# Side-chain recognition at a very-short-patch-repair endonuclease

The target is a very-short-patch-repair endonuclease from Actinomycetes, possibly a single domain of it. Its site combines helices bearing nonpolar and charged side chains, acidic strands, and loops with aromatic rings.

Target sequence: MLHWADTCPDERRDRITSLLRTVLDCSRLLPFSEALAVADAAVASGRINQDELLAATVAMRGPGCPNGRRVAAAAIGDSGSFLESMLRALLITEGIDGFEPQVLVSNGRFRARVDLGHRRARLALEADGFEFHGSRRDFAADCRRYDELVAAGWLVLRLTYEQIIGDPAWVVATVRAALAQRLTD

The starting minibinder, 71 residues long, presents two helices joined by a loop: DDDDDDDDDDEDDLEDLRLILEAAFGQQEANVKSRKSMSDDELKKFLKEFQEFLKRLFNKMQKFIEKRREE

A model of the two together, with the target as the first chain:
């Protein structure tokens, strides 16, 4: 139970400090992709924001400080999922710019939100990322969504959990190849 | 009493991490279900594998925090 009038400022500060410490401790031990996904989830929860996280890195000492500063600088609250955050971290690590989270694609009669969208290249990355295994109806709907994205001028890469976590080098190479193709004019 | 206070700090950090990861799991589950791109069996398999991944992440952080306590 929490009453703002009854809550001691020191208790509130201690809980915020604990959460910030926890997020930054993840950056001390975990790879950037995992640490960023934790930070994104924490910011998305509304319990902390990016400015608080950045401020906490000023006092950070010992192993993991550079990773902690990178995580704080990149953390956002509008990532759509843990896997999307991990994919975004791969792009940041490899210096692949121009992708935005949760891009809306429409052509007037069709609307779809893609996980990461590169507007100039019209390249979407989807981090859900299973080969289709559902019913015939679900398959048809999936095909329709994909076909409508293509008809709107977008190339779509569907990236599985196994690929993002288990084969990140292939993921990065594939994204770079798609970008090169789309940006060649 | 002092030992209890030290354990409470570590438990608070681990509880914060647990809550963050539980929220992340719920968001990922909702995202995958909204797409309807897989069978019920494949959905269960993905959610199980992703949950195990998050549990391994939690366990790594638990060991890290426990090692810090020894210092």
């Amino acid at each position: 139970m929490l009453h703002w009038a009854d809550t001691c400022p020191d208790e509130r500060r201690d809980r915020i400090t604990s959460l910030l410490r926890t997020v930054l401790d993840c950056s001390r031990l975990l790879p950037f992709s995992e640490a960023l996904a934790v930070a994104d989830a924490a910011v998305a929860s509304g319990r902390i924001n990016q400015d608080e996280l950045l401020a906490a890195t000023v006092a950070m000492r010992g192993p993991g400080c550079p990773n902690g500063r990178r995580v704080a600088a990149a953390a956002i609250g509008d990532s759509g999922s843990f896997l999307e955050s991990m994919l975004r971290a791969l792009l940041i690590t490899e210096g692949i710019d121009g992708f935005e989270p949760q891009v809306l694609v429409s052509n007037g009669r069709f609307r779809a939100r893609v996980d990461l969208g590169h507007r100039r290249a019209r390249l979407a990355l989807e981090a859900d990322g299973f080969e289709f295994h559902g019913s015939r109806r679900d398959f048809a709907a999936d095909c329709r969504r994909y076909d409508e994205l293509v008809a709107a001028g977008w190339l779509v890469l569907r990236l599985t959990y196994e690929q993002i976590i288990g084969d990140p080098a292939w993921v990065v190479a594939t994204v770079r190849a798609a970008l090169a193709q789309r940006l060649t004019d | 009493d002092d030992d209890d206070d030290d354990d409470d700090d570590d438990e608070d950090d681990l509880e914060d991490l647990r809550l963050i990861l539980e929220a992340a799991f719920g968001q990922q589950e909702a995202n995958v279900k909204s797409r309807k791109s897989m069978s019920d069996d494949e959905l269960k398999k993905f959610l199980k594998e992703f949950q195990e991944f998050l549990k391994r992440l939690f366990n790594k952080m638990q060991k890290f925090i426990e090692k810090r306590r020894e210092e």

Every structure and binding outcome here is computed, and none is measured. Each design makes swaps in the template, the best binder so far, and these carry forward only if they improve on it.

## p.Arg35Glu/p.Phe64Asn

Predicted affinity for this variant goes down sharply. In the template, binder Arg35 on the first helix forms salt bridges with target Asp115 and Asp128, while Phe64 on the second rests against target Asp25, Arg28 and Leu29. The variant cannot be placed reliably, so charge repulsion and lost packing are only plausible causes.

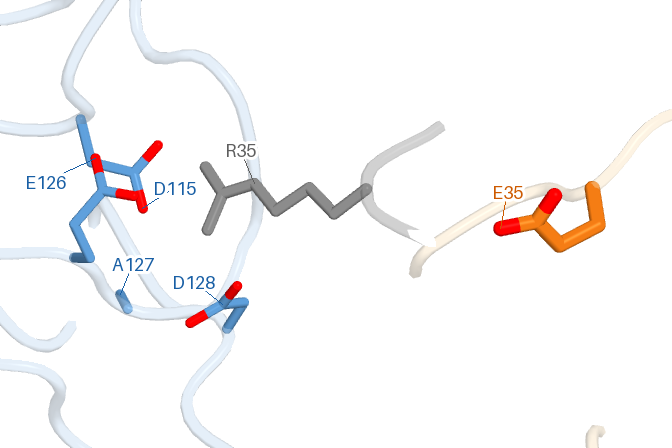
Binder p.Arg35Glu laid onto the template's pose, old side chain gray and new orange, with target Asp115, Glu126 and Asp128 in blue. In every panel, a dashed line is a polar contact in that particular model; a bond that most other predictions lack is treated as absent in the text.

## p.Arg35Glu/p.Met61Asn

With these swaps, modelled binding drops steeply, and no dependable arrangement emerges. The charge reversal now accompanies removal of second-helix Met61, which nestles among target Asp25, Cys26, Leu29 and Leu30. Short, polar asparagine probably suits those leucines poorly.

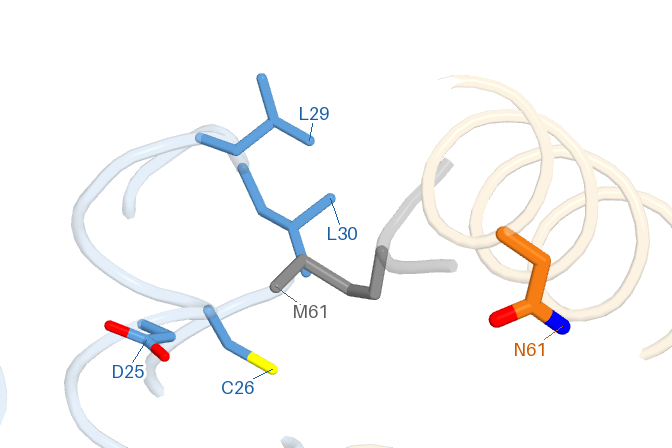
Binder p.Met61Asn laid onto the template's pose, with target Cys26, Leu29 and Leu30.

## p.Gln27Lys/p.Arg35Lys

For this pair, binding is expected to hold. Binder Lys27 stays against target Gly80 and adds a hydrogen bond to the Ser79 backbone. Lys35 pairs with target Asp115 and Glu126, suggesting that either positive side chain can serve these acidic strands. The template stays.

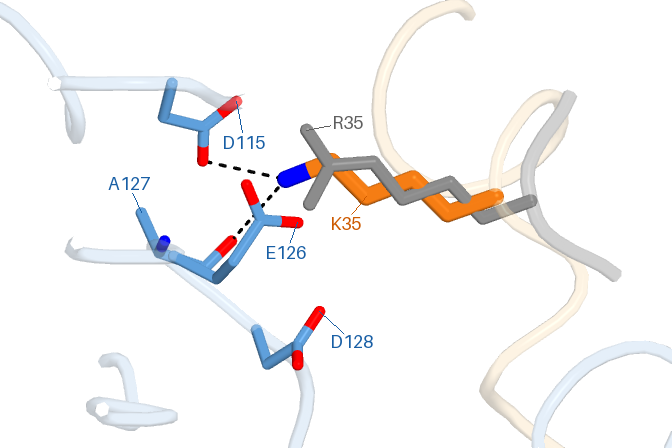
Binder p.Arg35Lys with target Asp115, Glu126, Ala127 and Asp128.

## p.Asp13Asn/p.Lys60Arg

Predicted affinity stays about the same. Binder Asn13 gives up aspartate's hydrogen bonds and its salt bridge to target Arg21, but also removes a like charge near target Asp25, so the effects may cancel. Arg60 preserves lysine's pairing with target Glu34.

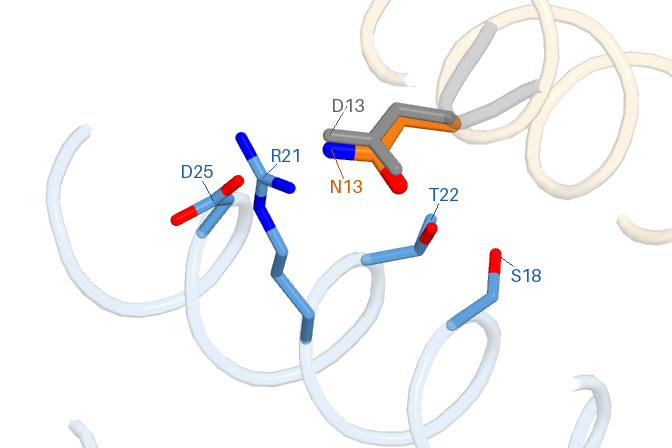
Binder p.Asp13Asn with target Ser18, Arg21, Thr22 and Asp25.

## p.Gln28Tyr/p.Phe46Ser

Modelled binding drops. Binder Gln28 normally hydrogen-bonds to the backbone of target Phe82 and Leu83, while Phe46 lies against target Leu83, Phe130 and Tyr161. Both replacements instead hydrogen-bond to target Glu162 as the binder shifts, apparently a poor exchange for backbone recognition and aromatic packing.

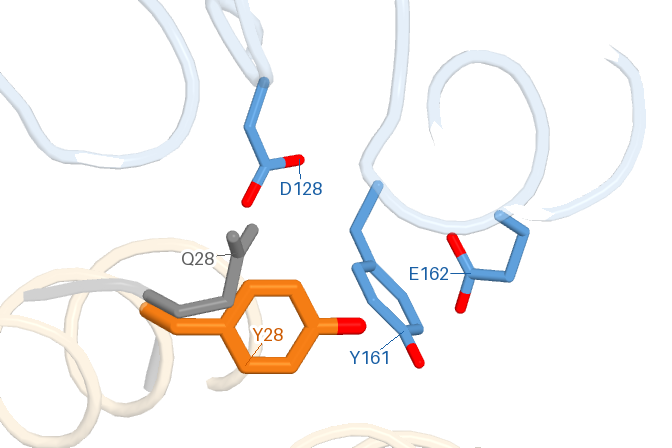
Binder p.Gln28Tyr, with the old binder laid onto the new pose, beside target Tyr161 and Glu162.

## p.Leu57Ile/p.Arg68Phe

For these second-helix swaps, binding is expected to fall. Binder Ile57 meets target Glu34 and Phe82, where leucine meets Leu30. Phe68 forfeits arginine's salt bridge to target Asp25 and finds no lasting partner. Either change could be responsible.

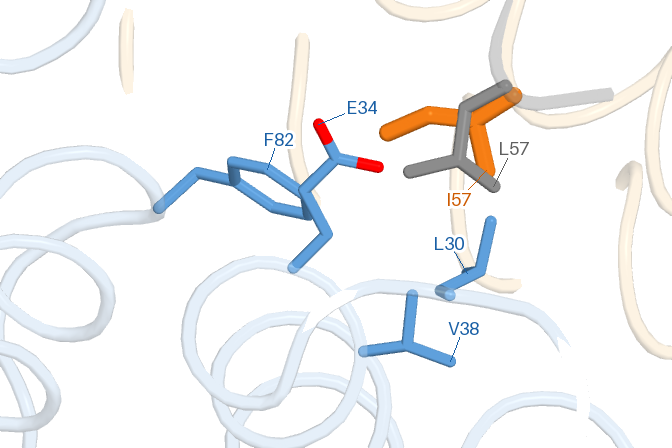
Binder p.Leu57Ile with target Leu30, Glu34 and Phe82.

## p.Phe46Val/p.Phe50Tyr/p.Leu54Tyr

Predicted affinity goes down greatly, leaving the binder's placement uncertain. These three second-helix positions normally cover target Phe82, Leu83, Phe130 and Tyr161. Shrinking one side chain and adding hydroxyl-bearing rings at the others may spoil a largely nonpolar fit.

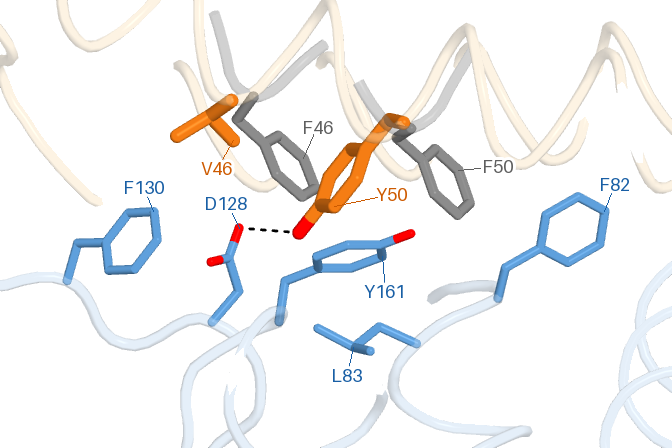
Binder p.Phe46Val/p.Phe50Tyr with target Phe82, Leu83, Phe130 and Tyr161.

## p.Asp16Glu/p.Lys36Glu/p.Arg56Asp

Computed binding drops sharply, without a trustworthy complex. In the template, binder Asp16 hydrogen-bonds to target Ser18, whereas Lys36 only grazes target Phe132 and Asp138, and Arg56 target Tyr161. Two charge reversals may be costly near a site rich in acids.

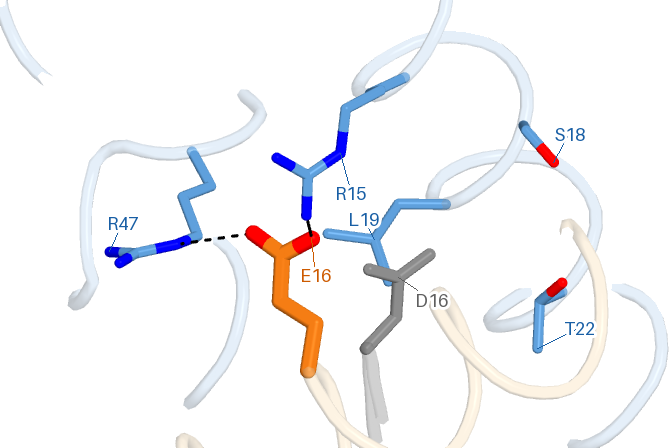
Binder p.Asp16Glu with target Ser18, Leu19 and Thr22.

## p.Lys36Leu/p.Ser39Gln

For these loop swaps, binding is expected to fall steeply, and the binder finds no convincing position. Like Lys36, binder Ser39 only skims the target, at His133 and Gly134. Such faint contacts do not explain the loss.

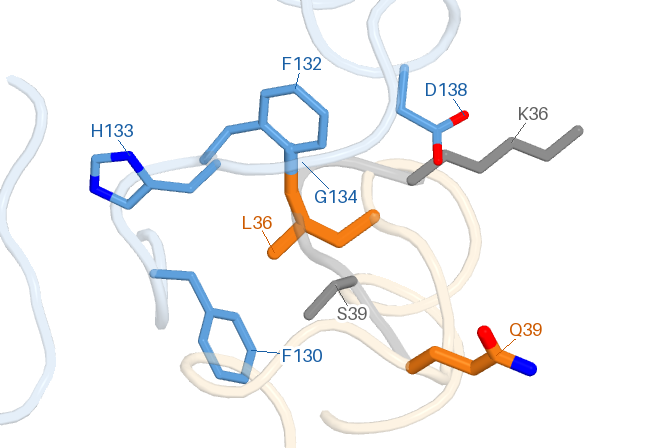
Binder p.Lys36Leu/p.Ser39Gln with target Phe132, His133, Gly134 and Asp138.

## p.Asp12Asn/p.Leu17Tyr

Predicted affinity goes far down. Binder position 12 remains peripheral, while Tyr17 extends beyond leucine's partner, target Thr22, to Cys26 and Val38. Meanwhile binder Met61 loses target Leu30, and Phe64 loses target Arg28. The larger ring may disturb the neighbouring helix.

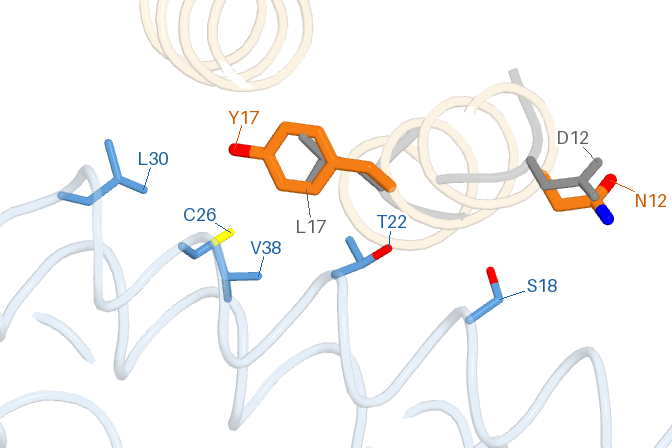
Binder p.Asp12Asn/p.Leu17Tyr with target Ser18, Thr22, Cys26 and Val38.

## p.Glu49Gln/p.Leu57Ala

Modelled binding drops heavily, and the geometry is unresolved. Neutralizing binder Glu49 should ease repulsion from target Glu162, so suspicion falls on Ala57, probably too short to replace leucine against target Leu30.

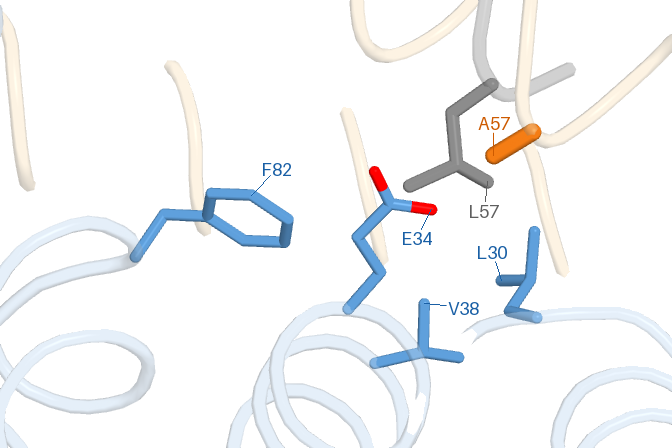
Binder p.Leu57Ala with target Leu30, Glu34 and Val38.

## p.Leu21Phe/p.Met61Gln

Here binding is expected to fall sharply, with no reliable placement. Binder Leu21 just brushes target Val38 and Phe82, and a ring might crowd that space. Gln61 again offers a polar amide where methionine covers target Leu29 and Leu30.

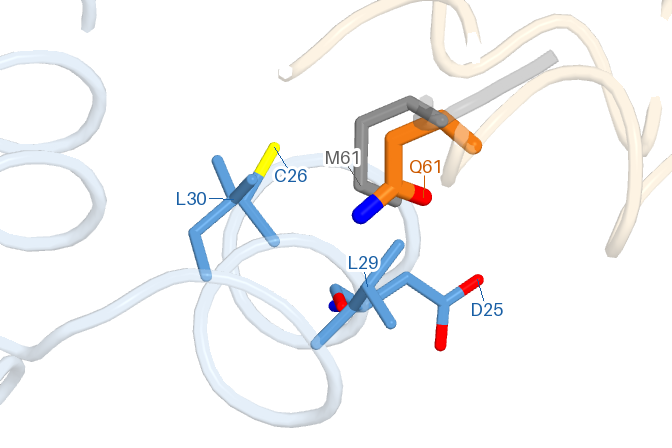
Binder p.Met61Gln laid onto the template's pose, with target Cys26, Leu29 and Leu30.

## p.Ser37Asn/p.Phe53Glu

Predicted affinity goes down. Asn37 in the binder's loop settles against target Phe132. On the second helix, Glu53 touches only target Tyr161, abandoning phenylalanine's contacts with Glu34, Phe82, Met86 and Ile165. A carboxylate probably sits badly on a nonpolar patch bordered by another acid.

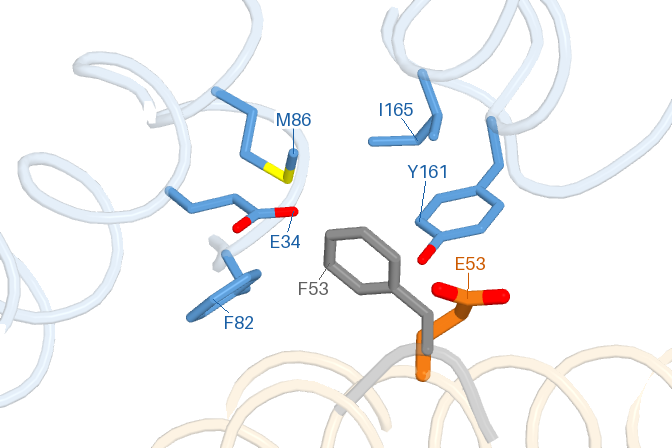
Binder p.Phe53Glu with target Glu34, Phe82, Met86, Tyr161 and Ile165.

## p.Asp16Glu/p.Ala24Tyr

Computed binding drops steeply. Binder Ala24 fits against target Phe82; tyrosine adds hydrogen bonds to target Ser79, Ser81 and Ser85, and Glu16 pairs with target Arg47. However, the binder shifts and its Ile20 leaves target Ala42. The new contacts may reflect displacement by a bulky ring.

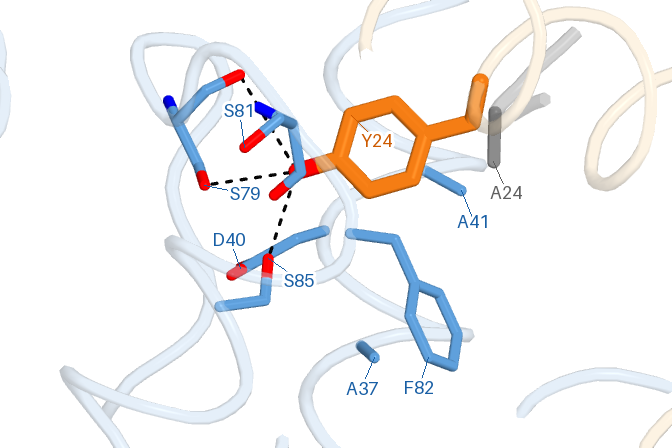
Binder p.Ala24Tyr with target Ser79, Ser81, Phe82 and Ser85.

## p.Ala23Val/p.Phe53His

For this pair, binding is expected to rise. Binder Val23 reaches target Ala41 and Ser45 from the first helix, where alanine has no stable partner. His53 keeps a ring against target Met86 while hydrogen-bonding to Glu34 and Tyr161. Either gain may matter, and this design becomes the template.

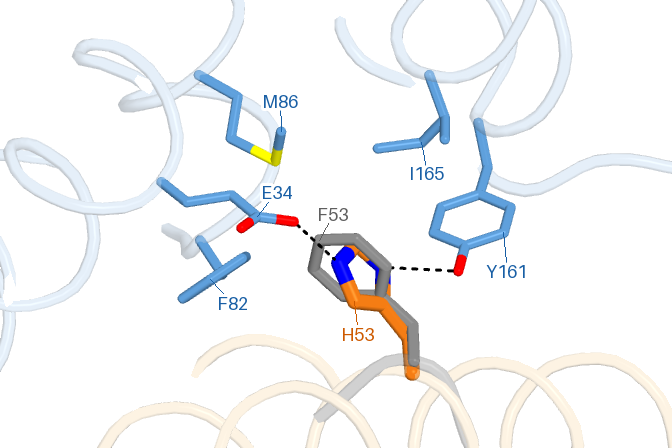
Binder p.Phe53His with target Glu34, Met86 and Tyr161.

## p.Arg35Lys/p.Phe50Trp

Predicted affinity goes down sharply from the new template. Binder Lys35 retains salt bridges to target Asp115 and Glu126. Trp50 spreads from target Phe82 onto Leu83 and Tyr161, while binder Phe46 loses that tyrosine. Since lysine is tolerated earlier, crowding by tryptophan seems the likelier cause.

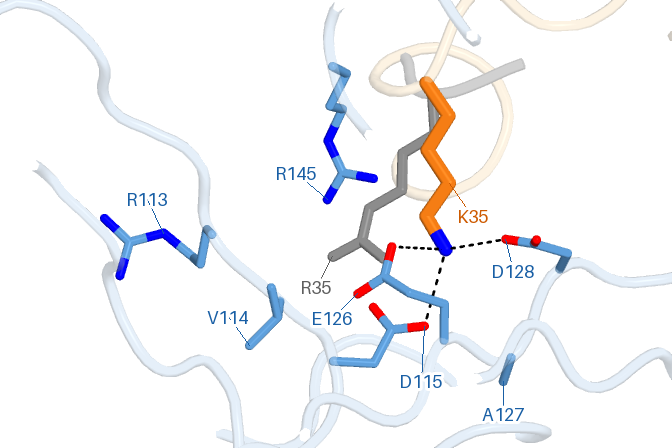
Binder p.Arg35Lys with target Asp115, Glu126 and Arg145.

## p.Asp9Gln/p.Asp12Arg/p.Glu49Val

Modelled binding rises. Binder Gln9 now leans on target Arg21, while Arg12 scarcely reaches target Ser18. Val49 removes a negative charge near target Glu162 and lies against Phe130 and Tyr161. That is an attractive explanation, although no swap is tested alone. All three enter the template.

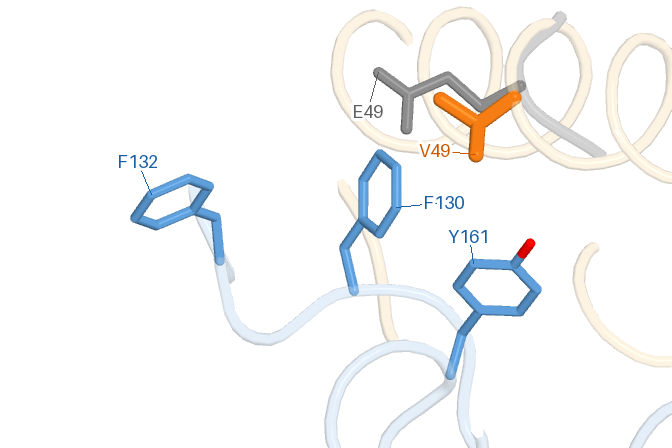
Binder p.Glu49Val with target Phe130, Phe132 and Tyr161.

## p.Arg35Lys/p.Phe64Tyr

For this design, binding is expected to hold. Binder Lys35 matches arginine's salt bridges to target Asp115, Glu126 and Asp128, and Tyr64 matches phenylalanine's contacts with target Asp25, Arg28 and Leu29. Conserving charge and ring apparently suffices, and the template is unchanged.

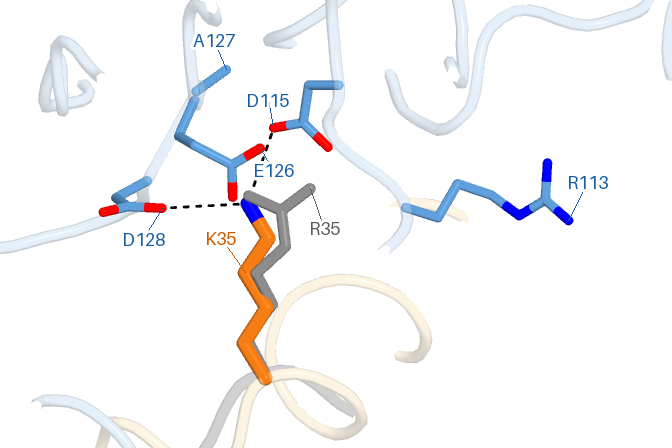
Binder p.Arg35Lys with target Asp115, Glu126 and Asp128.

## What the target asks of a binder

The best design by prediction carries p.Asp9Gln/p.Asp12Arg/p.Ala23Val/p.Glu49Val/p.Phe53His, and its interface is modelled with confidence.

Final sequence: DDDDDDDDQDERDLEDLRLILEVAFGQQEANVKSRKSMSDDELKKFLKVFQEHLKRLFNKMQKFIEKRREE

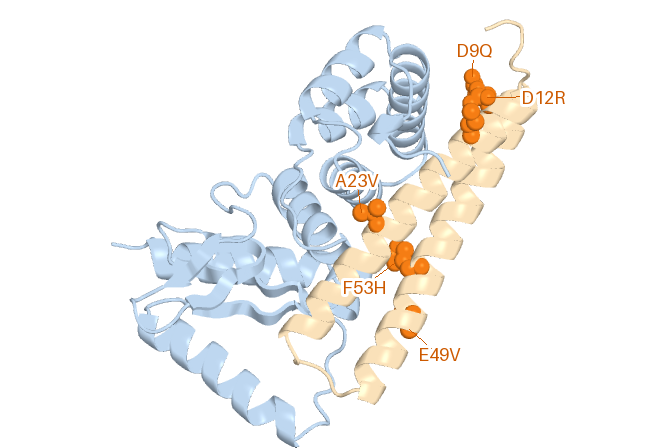
The final complex, target pale blue and binder pale orange, with side chains that differ from the start as orange spheres.

On the binder's first helix, the predictions favor a positive residue at 35 facing the acidic strands, glutamine at 28 for backbone hydrogen bonds, and modest nonpolar side chains at 17, 20, 23 and 24. On the second, they favor phenylalanines at 46 and 50 and valine at 49 against the target's aromatic rings, with a hydrogen-bonding histidine at 53. Binder Leu54, Leu57, Met61, an aromatic ring at 64 and Arg68 continue that face.

The predictions disfavor acids at binder positions 35 and 53, amides at 61, smaller residues at 46 and 57, larger rings at 17, 24 and 50, and replacement of Lys36. Because the swaps come in groups, each preference is an inference. Additional contacts appear to be worth little when they dislodge the existing fit.